Substitutions in a minibinder against a TIGR02266 family protein

The target is a TIGR02266 family protein from a Pseudomonadota bacterium, possibly a single domain of it: MSGEAFPSKREHERLPITLTVNYRTDMDFLNAAAKDISLGGMFLKALSPLPEGTELNLCFNIPEIPIEFCVKAEIIWAVSSAEADYEKDCGMGLKFINLSKERSKQLEDYINKKLEI

The starting design is a 93-residue minibinder: QRRRDYFISFAPLPGGKVLASLIVFDGEEMVVRGSLVVPASSLADYDGEYMMILAEDLEELREILRERIEDEEALEEVIELFEELVEEVEEEQ

Predicted starting complex, target first:
């Protein structure tokens, strides 16, 4: 009787949301629209996404929270306009690298509240 | 070689408020150093959107603050805080 085997870890819940994100690379300071967010990362819309493996510093504000979020992230996949079926699908998926425990809790609470979990 | 850039952000909050933040990039990370809530009405031509503005040094930071904050009391509060934070950052060198 082993109904208590650990299940596979779930991906973080993903909240559909449009956010302006400011980010910095080695050479540029840019902005883009995020189209979703989770505790683990976000999708940024971009016509000319940066290559996989690129590290970014990004900042964003989540509505209703008086907190500026700044976090390092890595691009884990990218879809350019040459590869996408639709322009709206172009962009890059990011994973957060150094989101602090405090900021993670704040983000988690917000996501759970919006998803009514 | 150490590089340092400053960023000023204005983020909308409920009730006609804005979160003004100083963010510093030290070549590795962007870190929020401090924030202050001001009325949105204290900003010049503010459109209610989250915005972030690069300032390469303290003089440019002051110029940006004077351009964006039209209420003198709010401007003095934000400039005083952000100058103090910049001084702290530069002393960590």

The site spans the target's strand residues T20, N22, R24, F29, N57, C59, F60, C70 and K72, along with its loop from N61 to E68. All structures and effects here are computed, with none measured in the laboratory. Each variant makes one substitution in the reference, the best design so far, and is carried forward only if it becomes the new reference.

1. What does E59→D do in the binder's first helix? Predicted affinity stays about level. Neither residue keeps a steady contact with the target, so shortening the side chain has little to disturb.

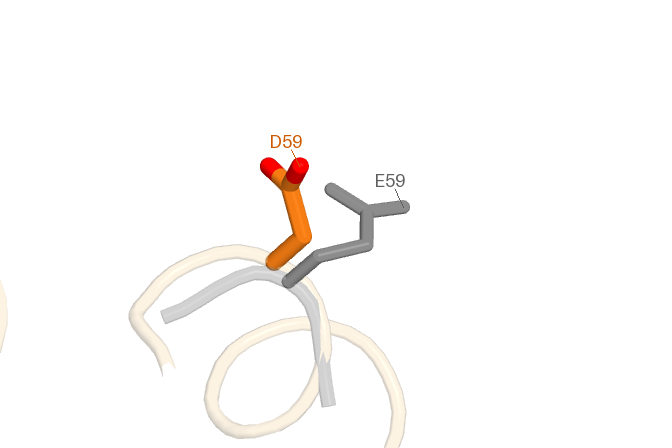
E59→D, with the old side chain gray and the new one orange; target residues, blue in these close-ups, are too distant to appear here. Each close-up shows one of several predicted models, with close polar atoms joined by dashes; some don't hold up in repeat predictions, and the text doesn't count them.

2. How does M30→K fare in the binder's third strand? The variant is predicted to bind more weakly. Lysine still lies against the target's N57, C59 and C70, but the backbone hydrogen bond to N57 is lost. Despite some gains elsewhere, binder S9 also loses its hydrogen bond to target E68, and binder I23 leaves target C59 and E68. A charge probably suits this cysteine-lined patch poorly.

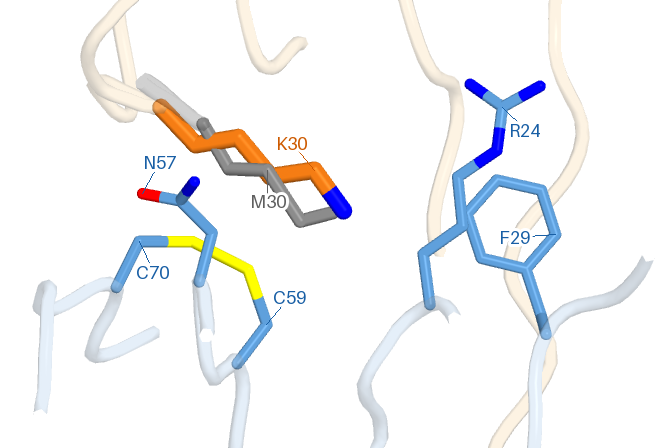
M30→K near target R24, F29, N57, C59 and C70.

3. What follows from L13→I in the binder's first strand? Computed binding hardly moves. Both isomers rest on the target's P66, whose nonpolar ring seems to accept either branching pattern.

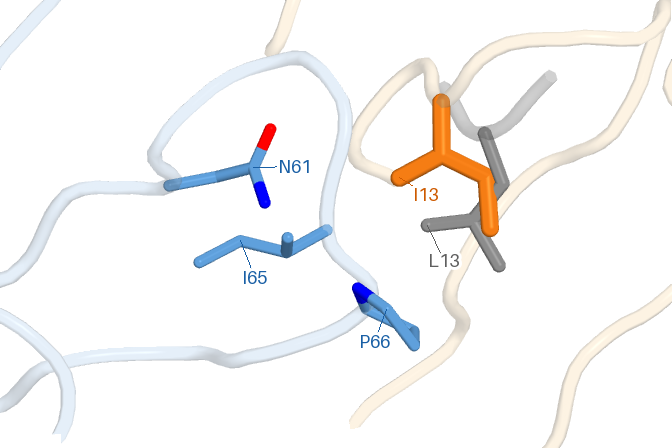
L13→I beside target N61, I65 and P66.

4. Does E29→Q, in a binder loop, make a difference? Affinity is predicted to stay much the same. Glutamate only grazes the target's N57, K72 and N98, while glutamine forms a hydrogen bond to N98. Neither the new bond nor the lost charge appears to count for much.

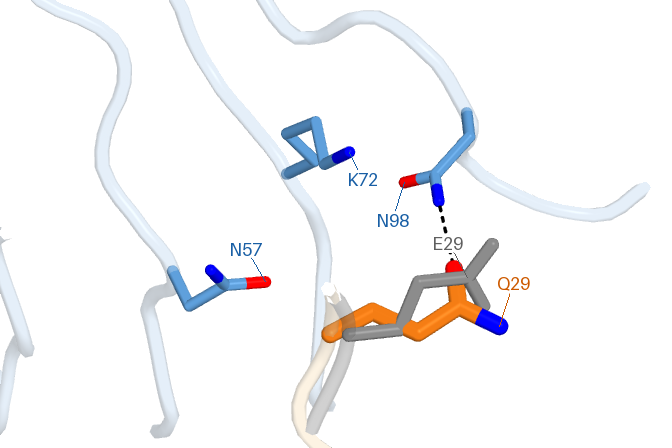
E29→Q with target N57, K72 and N98.

5. What happens with P14→T in the binder's first strand? Predicted affinity rises, and this variant becomes the reference. Proline rests on the target's E64. Threonine keeps that contact, adds packing on target P63 and forms a backbone-to-backbone hydrogen bond with it. Proline has no amide hydrogen to donate, so the gain may come from freeing the backbone rather than from threonine's hydroxyl. Nearby, binder P12 gains a backbone hydrogen bond to target N61, and binder L13 now reaches P63.

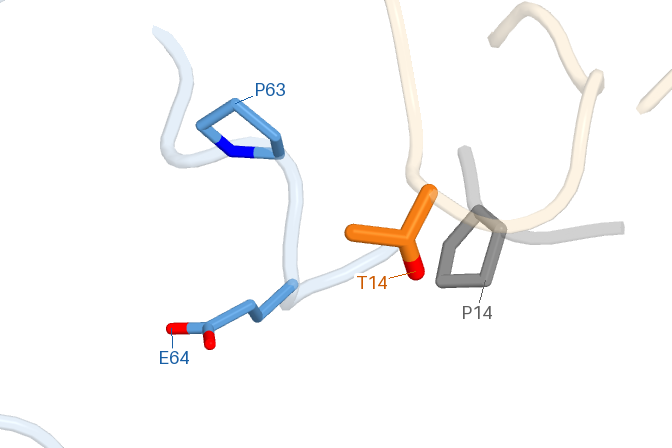
P14→T next to target P63 and E64.

6. What is the effect of Y50→L in a binder loop? Computed binding goes down sharply. Tyrosine lies across the target's T20, N22, C59, F60 and E68 and makes a hydrogen bond to E68. With leucine, the binder cannot be placed reliably, so there are no new contacts to compare. Leucine is shorter and has no polar tip, which suggests that this position needs reach, hydrogen bonding or both.

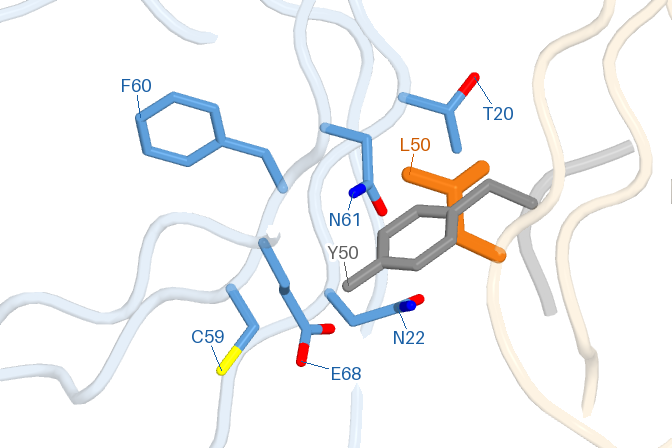
Y50→L with target T20, N22, C59, F60, N61 and E68.

7. How does the binder's loop respond to E29→M? This variant is predicted to bind far more weakly. Glutamate's light touch on target N57, K72 and N98 gives way to no steady contact, and the binder shifts its pose. Such marginal contacts do not explain so large a drop. Since glutamine is tolerated, the position may need polarity more than charge.

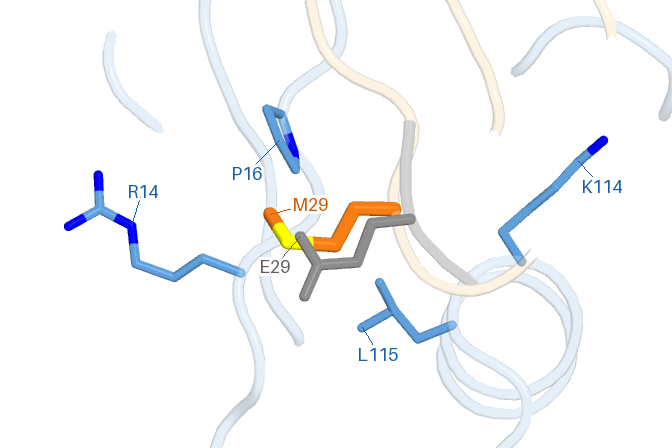
E29→M, with the old binder laid onto the new pose and target R14, P16, K114 and L115 drawn.

8. What comes of D5→E in the binder's first strand? The substitution is expected to enhance affinity, and it joins T14 in the reference. Both acids form a salt bridge with the target's R24, but glutamate's extra methylene may let the charges meet at a more comfortable angle. Elsewhere, binder I23 regains contact with target C59, while binder M30 loses target C70.

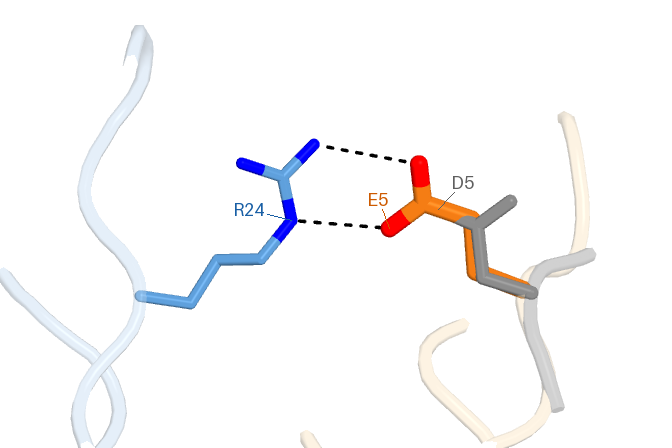
D5→E opposite target R24.

9. How does L13→Y compare in that same binder strand? Predicted affinity falls. Leucine now touches both P63 and P66 of the target, whereas tyrosine keeps only P66. Given that isoleucine is tolerated, a compact aliphatic side chain probably fits this loop better than a long, rigid aromatic one.

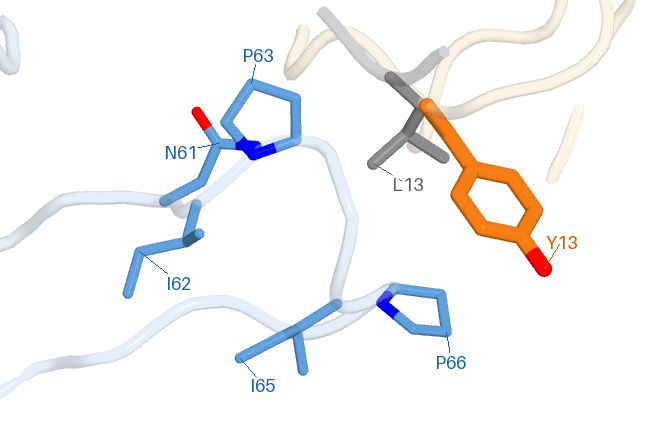
L13→Y alongside target N61, I62, P63, I65 and P66.

10. What does Y50→R bring to the binder's loop? The variant is predicted to bind more tightly and takes over as the reference. Like tyrosine, arginine packs against the target's T20 and F60 and hydrogen-bonds to the backbone of C59. It gives up packing on target N22 and C59, but adds hydrogen bonds to N22 and N61 and turns the hydrogen bond with E68 into a salt bridge. Taken with the leucine result, this suggests that a long side chain with a hydrogen-donating tip suits these polar surroundings, and that a positive charge complements E68.

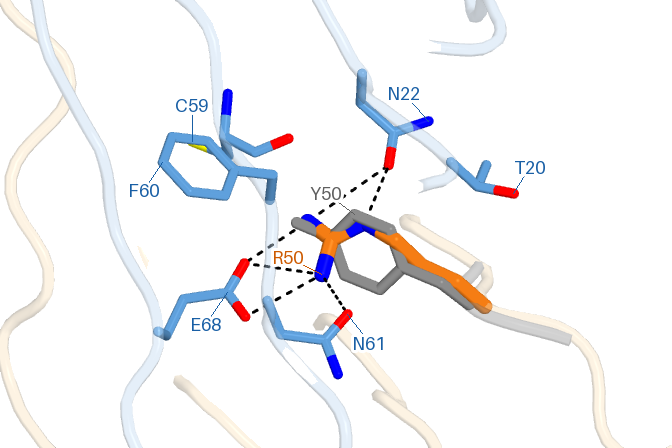
Y50→R among target T20, N22, C59, F60, N61 and E68.

11. Does A20→V in the binder's second strand matter? Computed binding is essentially unchanged. Neither side chain makes steady contact with the target, and binder M30's renewed contact with target C70 brings no evident benefit.

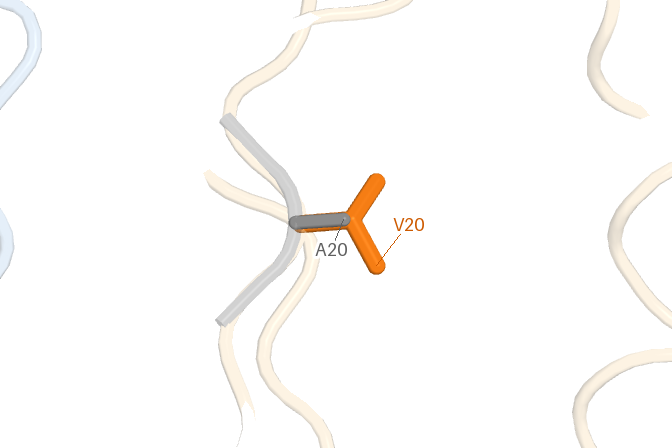
A20→V, with no target residue near enough to draw.

12. Where does M30→L leave the binder's third strand? Predicted affinity holds steady. Leucine preserves methionine's backbone hydrogen bond to target N57 and its packing on N57 and C59, and also touches C70. The contrast with lysine supports a preference for an uncharged, hydrophobic side chain here.

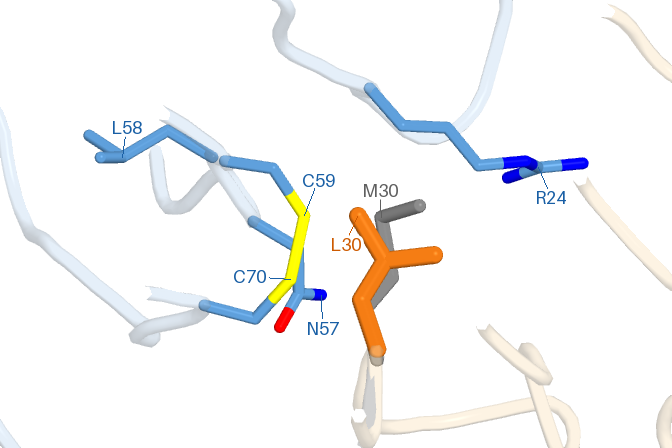
M30→L near target R24, N57, L58, C59 and C70.

13. What does the charge reversal E28→K do in a binder loop? It is expected to leave affinity about where it is. Glutamate's salt bridge with the target's K72 disappears, but the backbone keeps its hydrogen bond to target N57 and adds one to K72. The salt bridge may contribute little, or the backbone bond may compensate.

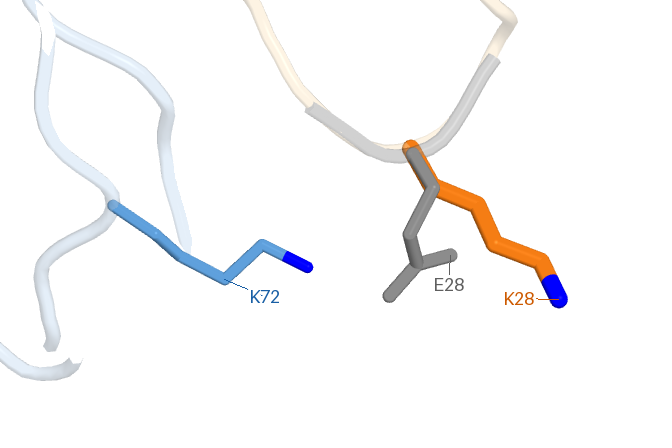
E28→K beside target K72.

14. How does M52→Y play out in the binder's fourth strand? Computed binding goes down. Tyrosine packs on the same target residues as methionine, N22, F29 and C59, but binder S9 loses its hydrogen bond to target E68, while binder M30 picks up target C70. The stiff ring may nudge the interface where flexible methionine adapts.

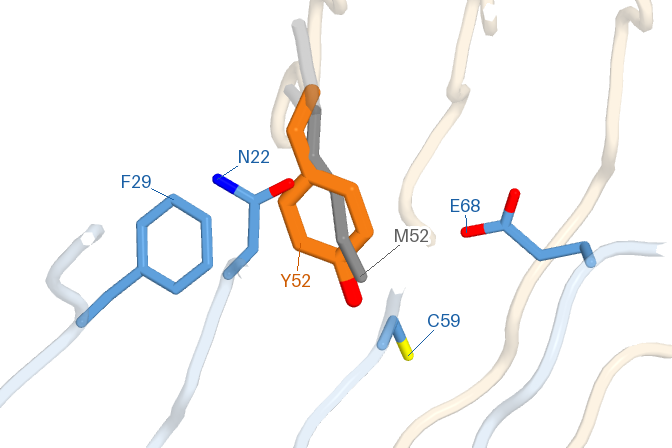
M52→Y with target N22, F29, C59 and E68.

15. And what of E28→A in the binder's loop? The predicted affinity is much like that of the reference. Alanine gives up the salt bridge to target K72, while its backbone hydrogen-bonds to target N57 and K72. With acidic, basic and small residues all comparable, this position probably works mainly through its backbone.

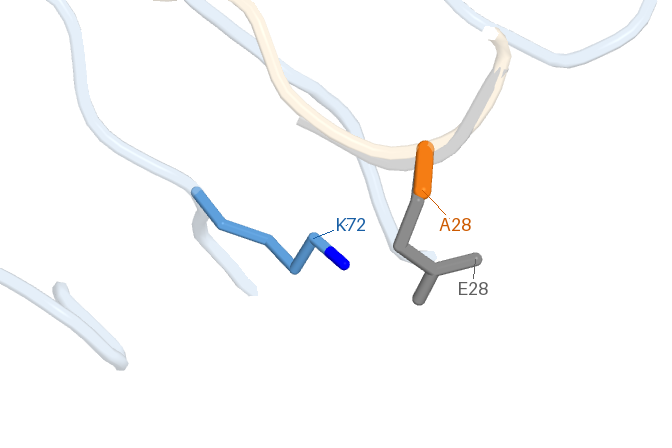
E28→A beside target K72.

16. What results from V37→Y in the binder's third strand? There is little change in computed binding. Valine only brushes the target's P66, whereas tyrosine packs against it. Binder M30 also gains contact with target R24 and C70, while binder L19 loses target E68. The added contacts yield no net advantage.

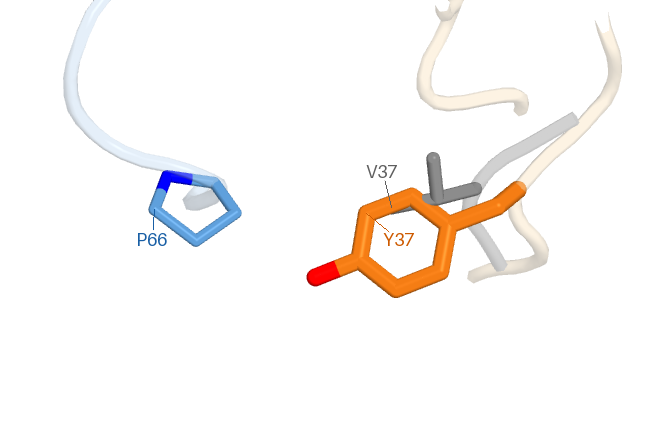
V37→Y next to target P66.

17. What does F25→I do in the binder's second strand? The variant is predicted to bind about as tightly as the reference. Phenylalanine lies against the target's R24, which isoleucine scarcely reaches. Binder E29 gains a hydrogen bond to target N98, and binder M30 loses its backbone bond to target N57. The aromatic ring appears dispensable.

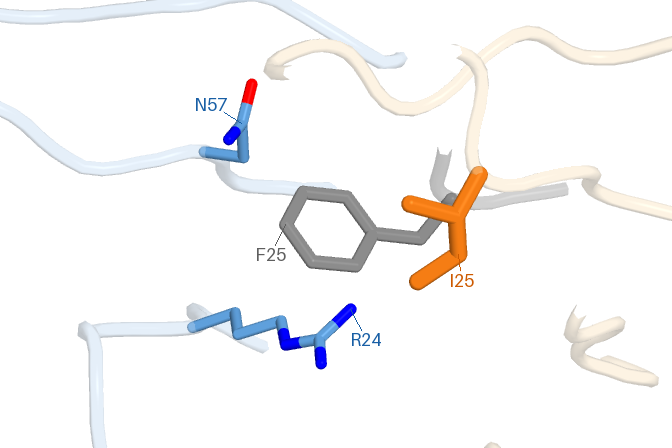
F25→I near target R24 and N57.

The best design carries P14→T, D5→E and Y50→R, and it is predicted to bind far more tightly than the start, with a confidently modelled interface: QRRREYFISFAPLTGGKVLASLIVFDGEEMVVRGSLVVPASSLADYDGERMMILAEDLEELREILRERIEDEEALEEVIELFEELVEEVEEEQ

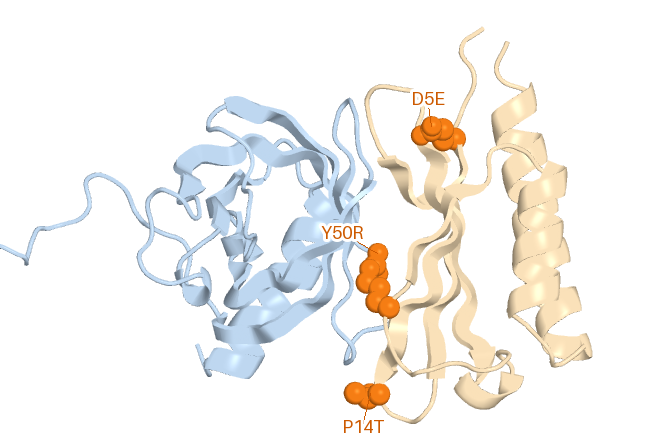
The whole final complex, with the target pale blue, the binder pale orange and the side chains that differ from the start as orange spheres.

For this target, the predictions favor a long, hydrogen-donating side chain at binder position 50, with arginine the best of those tried, reaching the target's N22, N61, E68 and C59 backbone. They favor glutamate over aspartate at binder position 5, opposite target R24, and a residue such as threonine at 14 whose backbone can bond to target P63.

Around these polar contacts, the predictions favor leucine or isoleucine at binder position 13 by target P66, methionine or leucine at 30 by target N57 and C59, and methionine over tyrosine at 52 by target F29. Binder F7, S9, A11, P12, L19, S21, I23 and V32 also contact the target, but their preferences are untested.

Binder positions 20, 25, 28, 37 and 59 tolerate the substitutions tried, while 29 seems best kept polar. The predictions argue most strongly against leucine at 50 and methionine at 29, and also against lysine at 30 and tyrosine at 13 or 52.